The target is the coat protein from Norzivirales, or possibly one domain of it: MSLTINAKIFTADSFGVNAVGYLGPAHTLTLKDDVRLGRTAPKPTAVFSGVGRTSAKLTRTLTLTAALTTTGDCICDISVSMPVGAASADIDSILNDMGSFLSSASFKTHVKGQQISF

The starting design is a minibinder of 70 residues: QNDDELQMEMFYNELGSLVGFFRQKGIGVVVNIALPGAYSSKEIEAEQDRTTEEIWDKFDAEQERKAANQ

Folding the sequences together gives this model.
């Protein structure tokens, strides 16, 4: 079983009740390239049906230049909370908006700006 | 006006609008991105988990308050 993300194939590696791990094409014994998908079931209260949570975490080892170490891990973790009963079209719309934002030039510039430029 | 300051202001305005739209529908999104730095991967993951849990605790409390006021 596999996931295709940005034209890269991630192959299923581990399975749990609430989590699945996938290995990407750059993964080795010493270099990380993996995606972990997770979920948390809703917890209803007396007045609220609760929310379901899903997550995806991408971990990738990067080669660094002009740094104290030659490699380092980039960790991107996305968690989404959906109320019980959310409309499928709303879920699609929100996820599409978030995907577009994460790949936008504005967000990429923001992420790059957290590193000190020399 | 400094161009870097203007870009950051525009970025936070766009982010605020997006997050506000999700909360209006009762949907929460948390995004954590950590670039390589002075901390180990284990330290970064622990901080991301702590920050995410804190955000969700606040989000859950707000949703419960809204429901109780119905």
């Amino acid at each position: 079983m596999s996931l295709t993300i940005n034209a890269k194939i991630f192959t299923a590696d581990s399975f749990g009740v609430n989590a699945v791990g996938y290995l990407g094409p750059a993964h080795t014994l010493t270099l990380k390239d993996d995606v972990r998908l997770g979920r948390t079931a809703p917890k209803p209260t007396a007045v609220f049906s609760g929310v379901g949570r899903t997550s995806a975490k991408l971990t990738r080892t990067l080669t660094l230049t002009a740094a104290l170490t030659t490699t380092g891990d980039c960790i991107c973790d996305i968690s989404v909370s959906m109320p019980v009963g959310a409309a499928s079209a709303d879920i699609d719309s929100i996820l599409n908006d978030m995907g577009s934002f994460l790949s936008s030039a504005s967000f990429k510039t923001h992420v790059k700006g957290q590193q000190i430029s020399f | 006006q400094n161009d870097d300051e203007l870009q950051m202001e525009m970025f936070y305005n766009e982010l605020g609008s997006l997050v506000g739209f999700f909360r209006q529908k009762g949907i929460g999104v948390v995004v954590n991105i950590a670039l390589p730095g002075a901390y180990s991967s284990k330290e970064i993951e622990a901080e991301q988990d702590r920050t995410t849990e804190e955000i969700w605790d606040k989000f859950d409390a707000e949703q419960e308050r809204k429901a109780a006021n119905q």

The site on the target includes a strand running from Gly72 to Pro83, the basic residues Arg53 and Lys57, and a helical surface bearing Ile94, Met98, Phe101, Phe107 and His110. All structures and binding effects described here are computed, and none has been measured. Each mutant is compared with the parent, the best design up to that point.

## Positions 34 and 35

How does A34G + L35F compare with the starting design?

It scores about level, and neither mutation is kept. Position 34, in the binder's third strand, loses its methyl group, and the adjoining loop gains a ring. Neither design can be placed reliably on the target, so there are no contacts to compare.

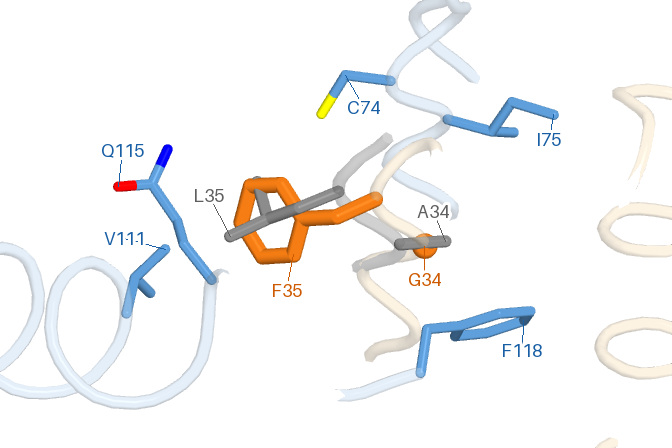
A34G + L35F near target Cys74, Ile75 and Val111, with old side chains gray, new ones orange and target residues blue. The close-ups each come from a single predicted structure, whose polar contacts are dashed; the text follows the consensus of the predictions, so the two can differ.

## Position 34

What does A34Y do?

The mutant scores below the parent. Tyrosine adds considerable bulk to the third strand, but with both binding modes uncertain, no contact explains the drop.

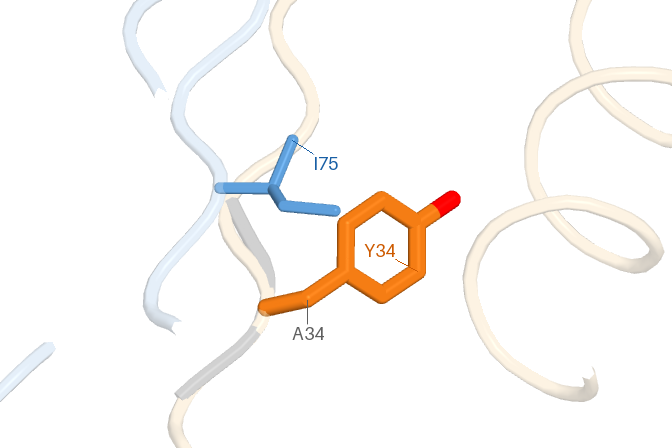
A34Y beside target Ile75.

## Position 27

How does I27Y fare?

It scores below the parent too. A polar aromatic replaces a branched aliphatic side chain in the third strand. The binder's placement remains unsettled, leaving the cause unknown.

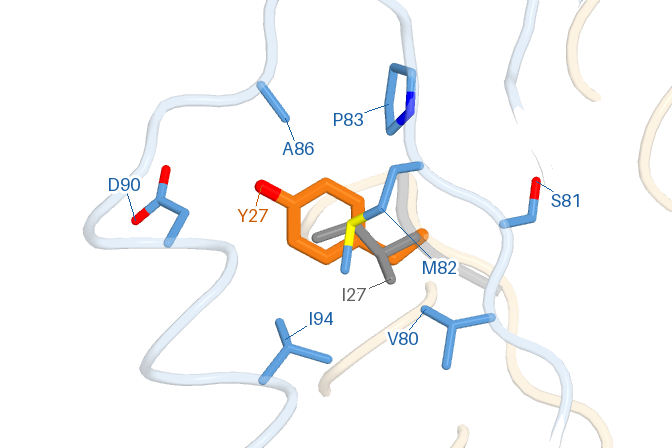
I27Y with target Met82, Pro83, Ala86, Asp90 and Ile94.

## Position 56

What follows from W56F?

This mutant scores far above the parent and replaces it. The binder now has a well-defined placement, with Phe56 in its helix resting against target Arg53, Ser79, Val80 and Ser81. Tryptophan may simply be too bulky to let the helix settle over these strands.

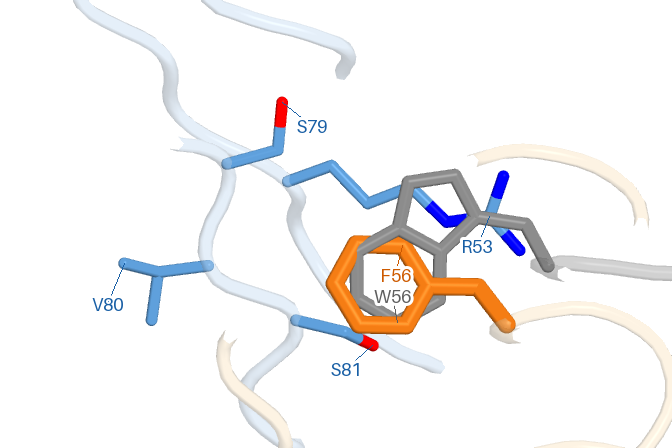
W56F with target Arg53, Ser79, Val80 and Ser81.

## Positions 60 and 68

How does the helix take D60M + A68I?

The pair scores far below the parent, and the placement becomes uncertain again. Binder Asp60 lies against target Val51 and forms a salt bridge with target Arg53, whereas binder Ala68 has no consistent partner. Losing the charge pair is a plausible cause, but the two mutations are not tested separately.

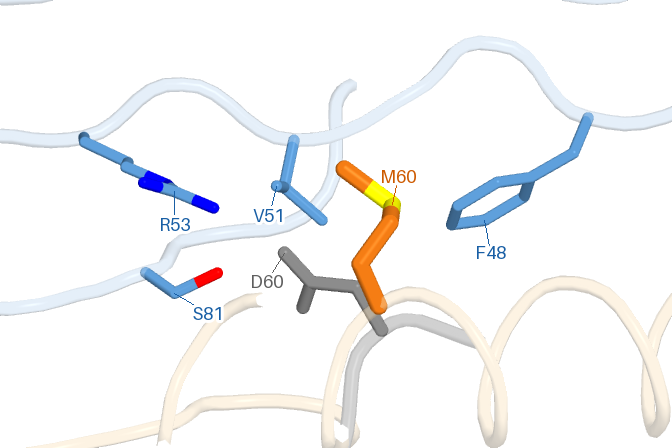
D60M with target Phe48, Val51, Arg53 and Ser81.

## Position 10

What happens when M10A shortens a side chain in the first strand?

The design scores below the parent. Binder Met10 reaches target His110, while alanine holds no lasting contact. Binder Leu18 also leaves target Met98, and new packing by binder Phe11 and Ile27 apparently fails to compensate.

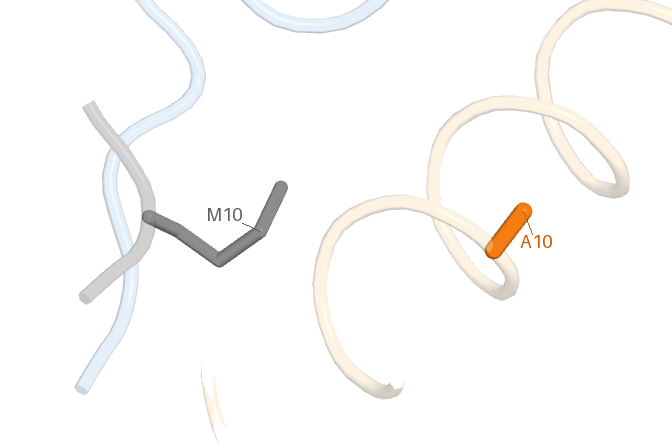
M10A, with the old binder overlaid on the new pose.

## Position 20

What is the effect of G20L in the second strand?

It scores above the parent and is carried forward. Glycine only grazes target Met98, whereas leucine packs against it, probably filling space over a hydrophobic surface. Binder Leu18 gives up its own contact there, but binder Met10 gains target Phe101, and binder Tyr12 both packs against and hydrogen-bonds to target His110.

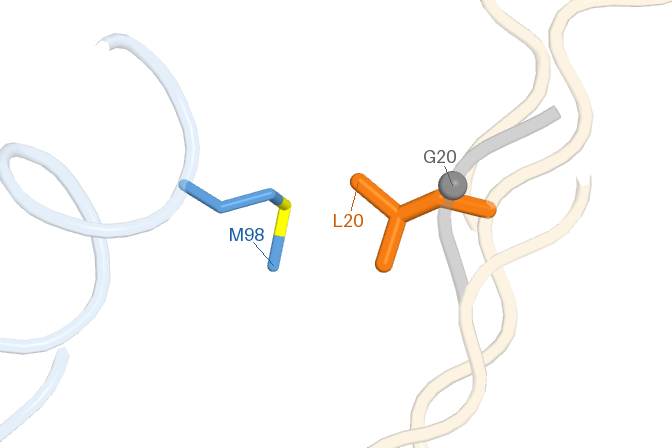
G20L beside target Met98.

## Position 35

Does exchanging isomers, L35I, matter?

It does: the mutant scores below the parent. Leu35, in a binder loop, sits against target Val111, while isoleucine only brushes target Val111 and Asp73. Binder Met10 and Tyr12 lose their recently gained contacts, although binder Ile27 picks up target Pro83. Branching nearer the backbone may fit this spot less well.

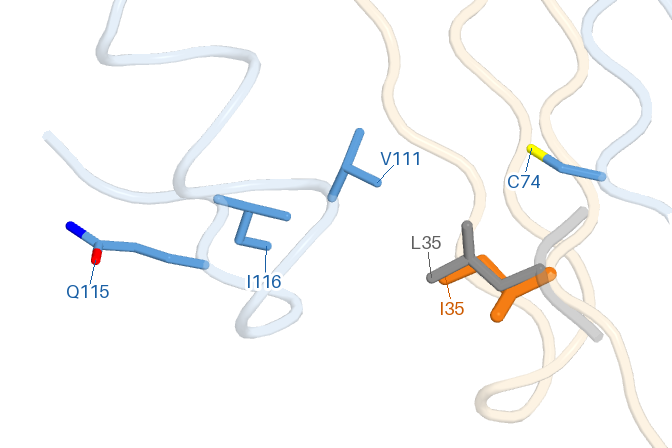
L35I with target Cys74, Val111, Gln115 and Ile116.

## Position 28

How does the third strand respond to G28D?

The mutant scores far below the parent and no longer docks in a reliable way. Binder Gly28 makes a backbone hydrogen bond with the backbone of target Ser81. A charged side chain probably crowds this strand pairing or is costly to bury beside it.

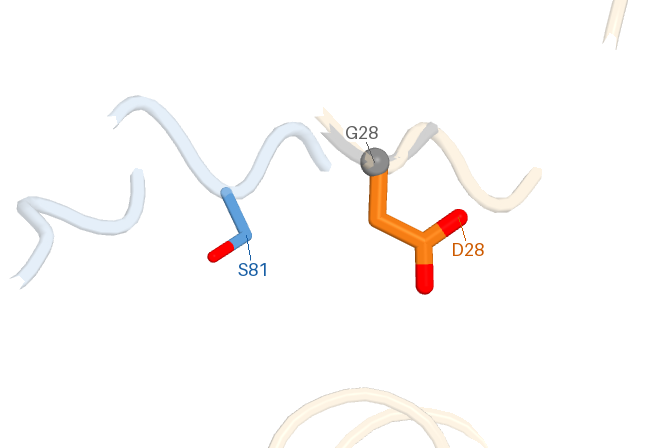
G28D beside target Ser81.

## Position 39

What does Y39E change?

It scores about the same as the parent, which stays. Tyr39, in a binder loop, leans on target Phe118, and glutamate finds no regular partner, suggesting that the aromatic contact is dispensable. Meanwhile, the salt bridge to target Lys57 passes from binder Glu45 to binder Asp49.

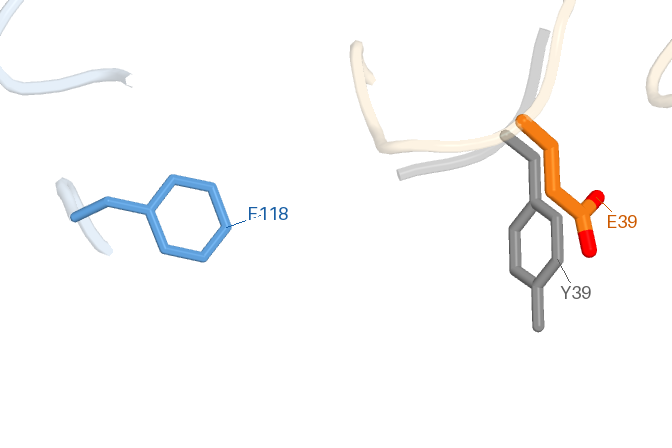
Y39E beside target Phe118.

## Position 10 again

Where does M10K land?

It scores below the parent. Lysine does not keep methionine's contact with target Phe101, and binder Tyr12 loses its hold on target His110. Together with the alanine result, this suggests that the position needs both reach and hydrophobic character.

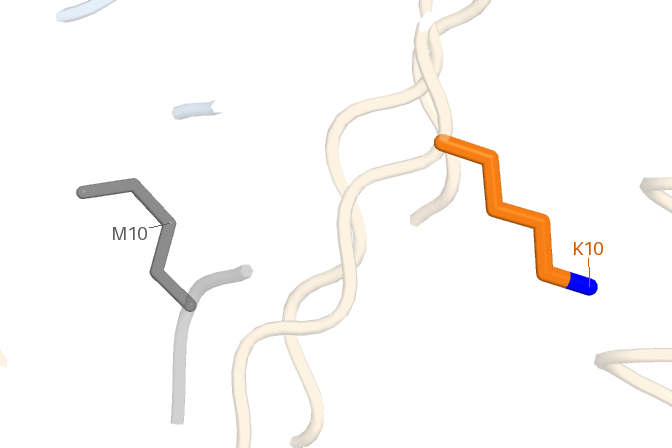
M10K, with the old binder superimposed on the new pose.

## Position 68

What comes of A68K, near the end of the helix?

This mutant scores below the parent. Alanine and lysine alike only skim target Val47, so local contacts do not explain the result. Elsewhere, binder Met10 loses target Phe101.

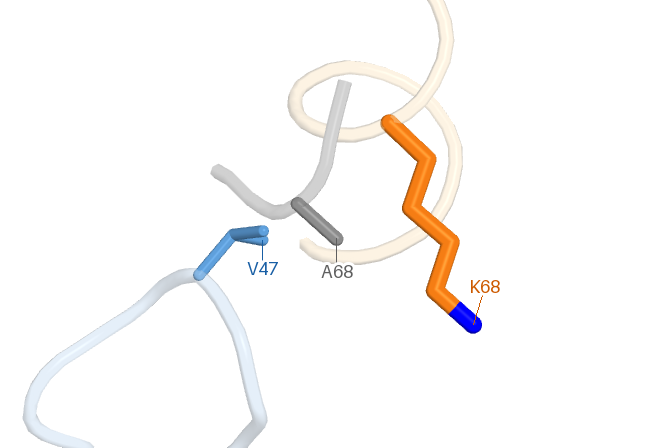
A68K beside target Val47.

## Positions 56 and 60

How does the combination F56L + D60E perform?

It scores far above the parent and takes its place. Binder Leu56 still packs against target Arg53 and Ser81, but drops the contacts with target Ser79 and Val80 and a backbone hydrogen bond to that arginine. Binder Glu60 retains the aspartate's interactions with the target (Val51 packing, the Arg53 salt bridge and a Ser81 hydrogen bond) and now also packs against the serine.

On the helical surface, binder Leu6 gains target Asp97, and binder Met8 and Leu20 take over target Phe101 from binder Met10. Binder Leu20 and Ile33 release target Met98 and Val111, respectively. A smaller hydrophobe and a longer acid may together seat the binder better, though neither can be credited alone.

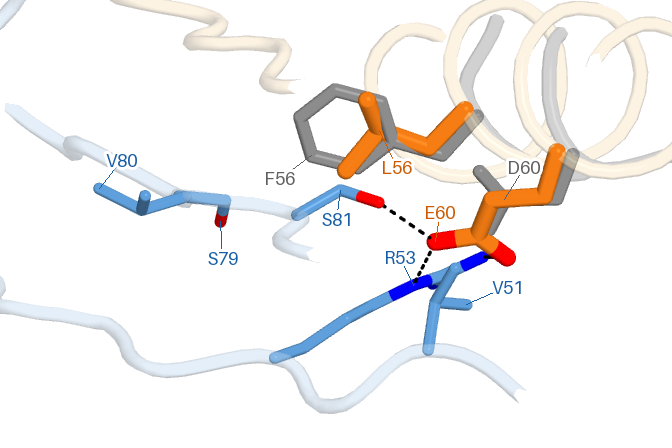
F56L + D60E with target Val51, Arg53, Ser79, Val80 and Ser81.

## Position 33

What does I33M do to the third strand's fit?

The mutant scores far below the parent. Methionine keeps target Cys76 but trades target Phe107 for Val111, and the contacts just gained by binder Leu6, Met8 and Leu20 disappear. The longer side chain may shift the binder's sheet across the target helices.

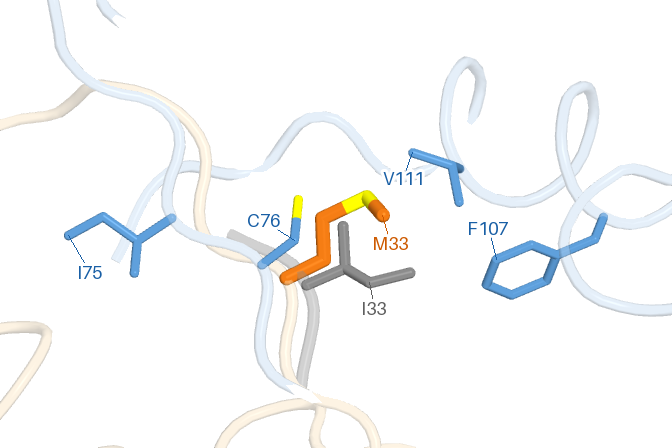
I33M with target Ile75, Cys76, Phe107 and Val111.

## Positions 53 and 57

What happens when E53W + D57Q removes two acids from the helix?

The design scores roughly even with the parent and is not kept. Binder Glu53 and Asp57 each form a salt bridge with target Arg53, which their replacements scarcely reach. Those bridges seem expendable, perhaps because binder Glu60 still pairs with the arginine.

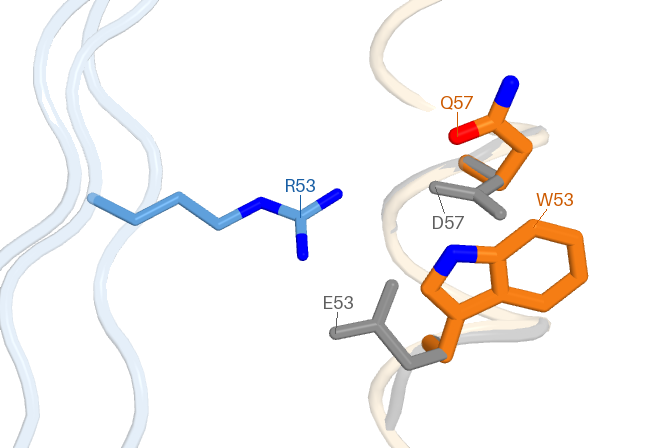
E53W + D57Q beside target Arg53.

## Position 67

Does A67F make a difference?

Hardly any: it scores alongside the parent, and alanine stays. Binder Ala67 already meets target Phe48, and phenylalanine adds target Val47. Binder Glu64 loses its hydrogen bond to target Thr45, which may offset the extra packing.

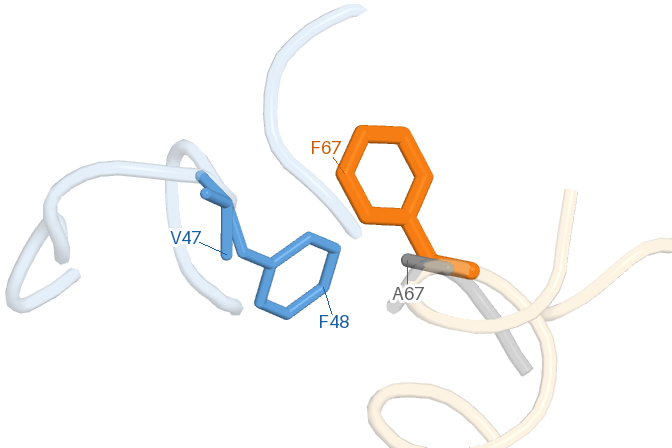
A67F with target Val47 and Phe48.

## Positions 33 and 59

How does I33P + F59Y compare?

It scores on a par with the parent, which is retained. Unlike isoleucine, binder Pro33 makes only glancing contact with target Cys76 and Phe107, as well as Ile75. In the binder helix, Tyr59 loses phenylalanine's faint contact with target Ser81. New packing may compensate: binder Val31 meets target Met98 and Leu102, and binder Pro36 meets target Cys74.

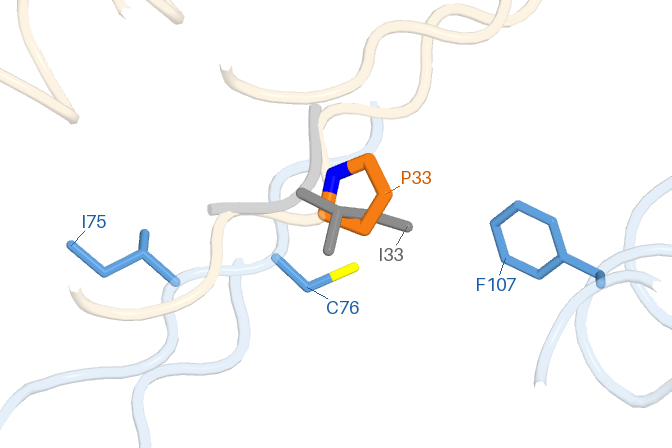
I33P with target Ile75, Cys76 and Phe107.

## Position 27 again

What is the result of I27L?

It scores much like the parent, so isoleucine remains. Both side chains nestle among target Met82, Asp90, Ile91 and Ile94, with leucine missing only target Ala86. This pocket appears to accept either aliphatic shape.

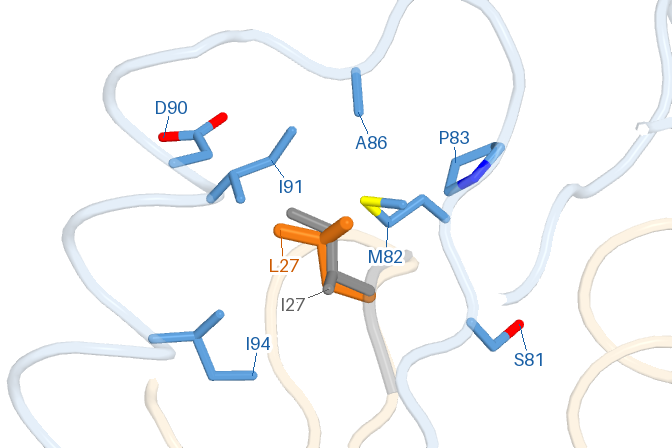
I27L with target Met82, Ala86, Asp90, Ile91 and Ile94.

## What the target wants

The best design overall carries G20L + W56L + D60E relative to the start and scores far above it: QNDDELQMEMFYNELGSLVLFFRQKGIGVVVNIALPGAYSSKEIEAEQDRTTEEILDKFEAEQERKAANQ

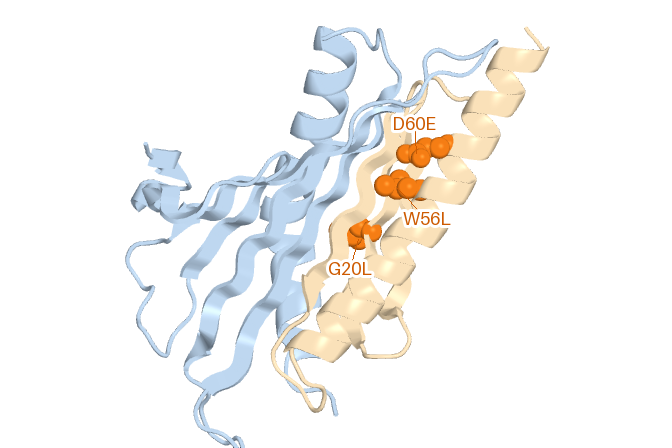
The final complex, with the target pale blue, the binder pale orange and side chains that differ from the start as orange spheres.

The predictions favor a binder that extends the target's sheet. Binder Gly28, Val30, Asn32 and Ala34 pair through their backbones with target Ser81, Ser79, Asp77 and Ile75. Glycine at binder position 28 is strongly preferred to aspartate.

Against the target's helices, they favor hydrophobic side chains of the proper shape: methionine at binder position 10, leucine at 20 and 35, isoleucine or leucine at 27, and a compact residue such as isoleucine at 33. Around target Arg53 and Ser81, the best predicted binding comes from a modest hydrophobe at binder position 56 together with an acid at 60, here leucine and glutamate. The binder's acids at 53 and 57 and its ring at 39 seem to matter less, and a ring at 67 brings no clear gain.

The predictions argue against tryptophan at binder position 56, methionine at 33, isoleucine at 35, alanine or lysine at 10, and lysine at 68. Tyrosine at 27 or 34 is also disfavored, though it is tried only in the starting design, whose placement is uncertain.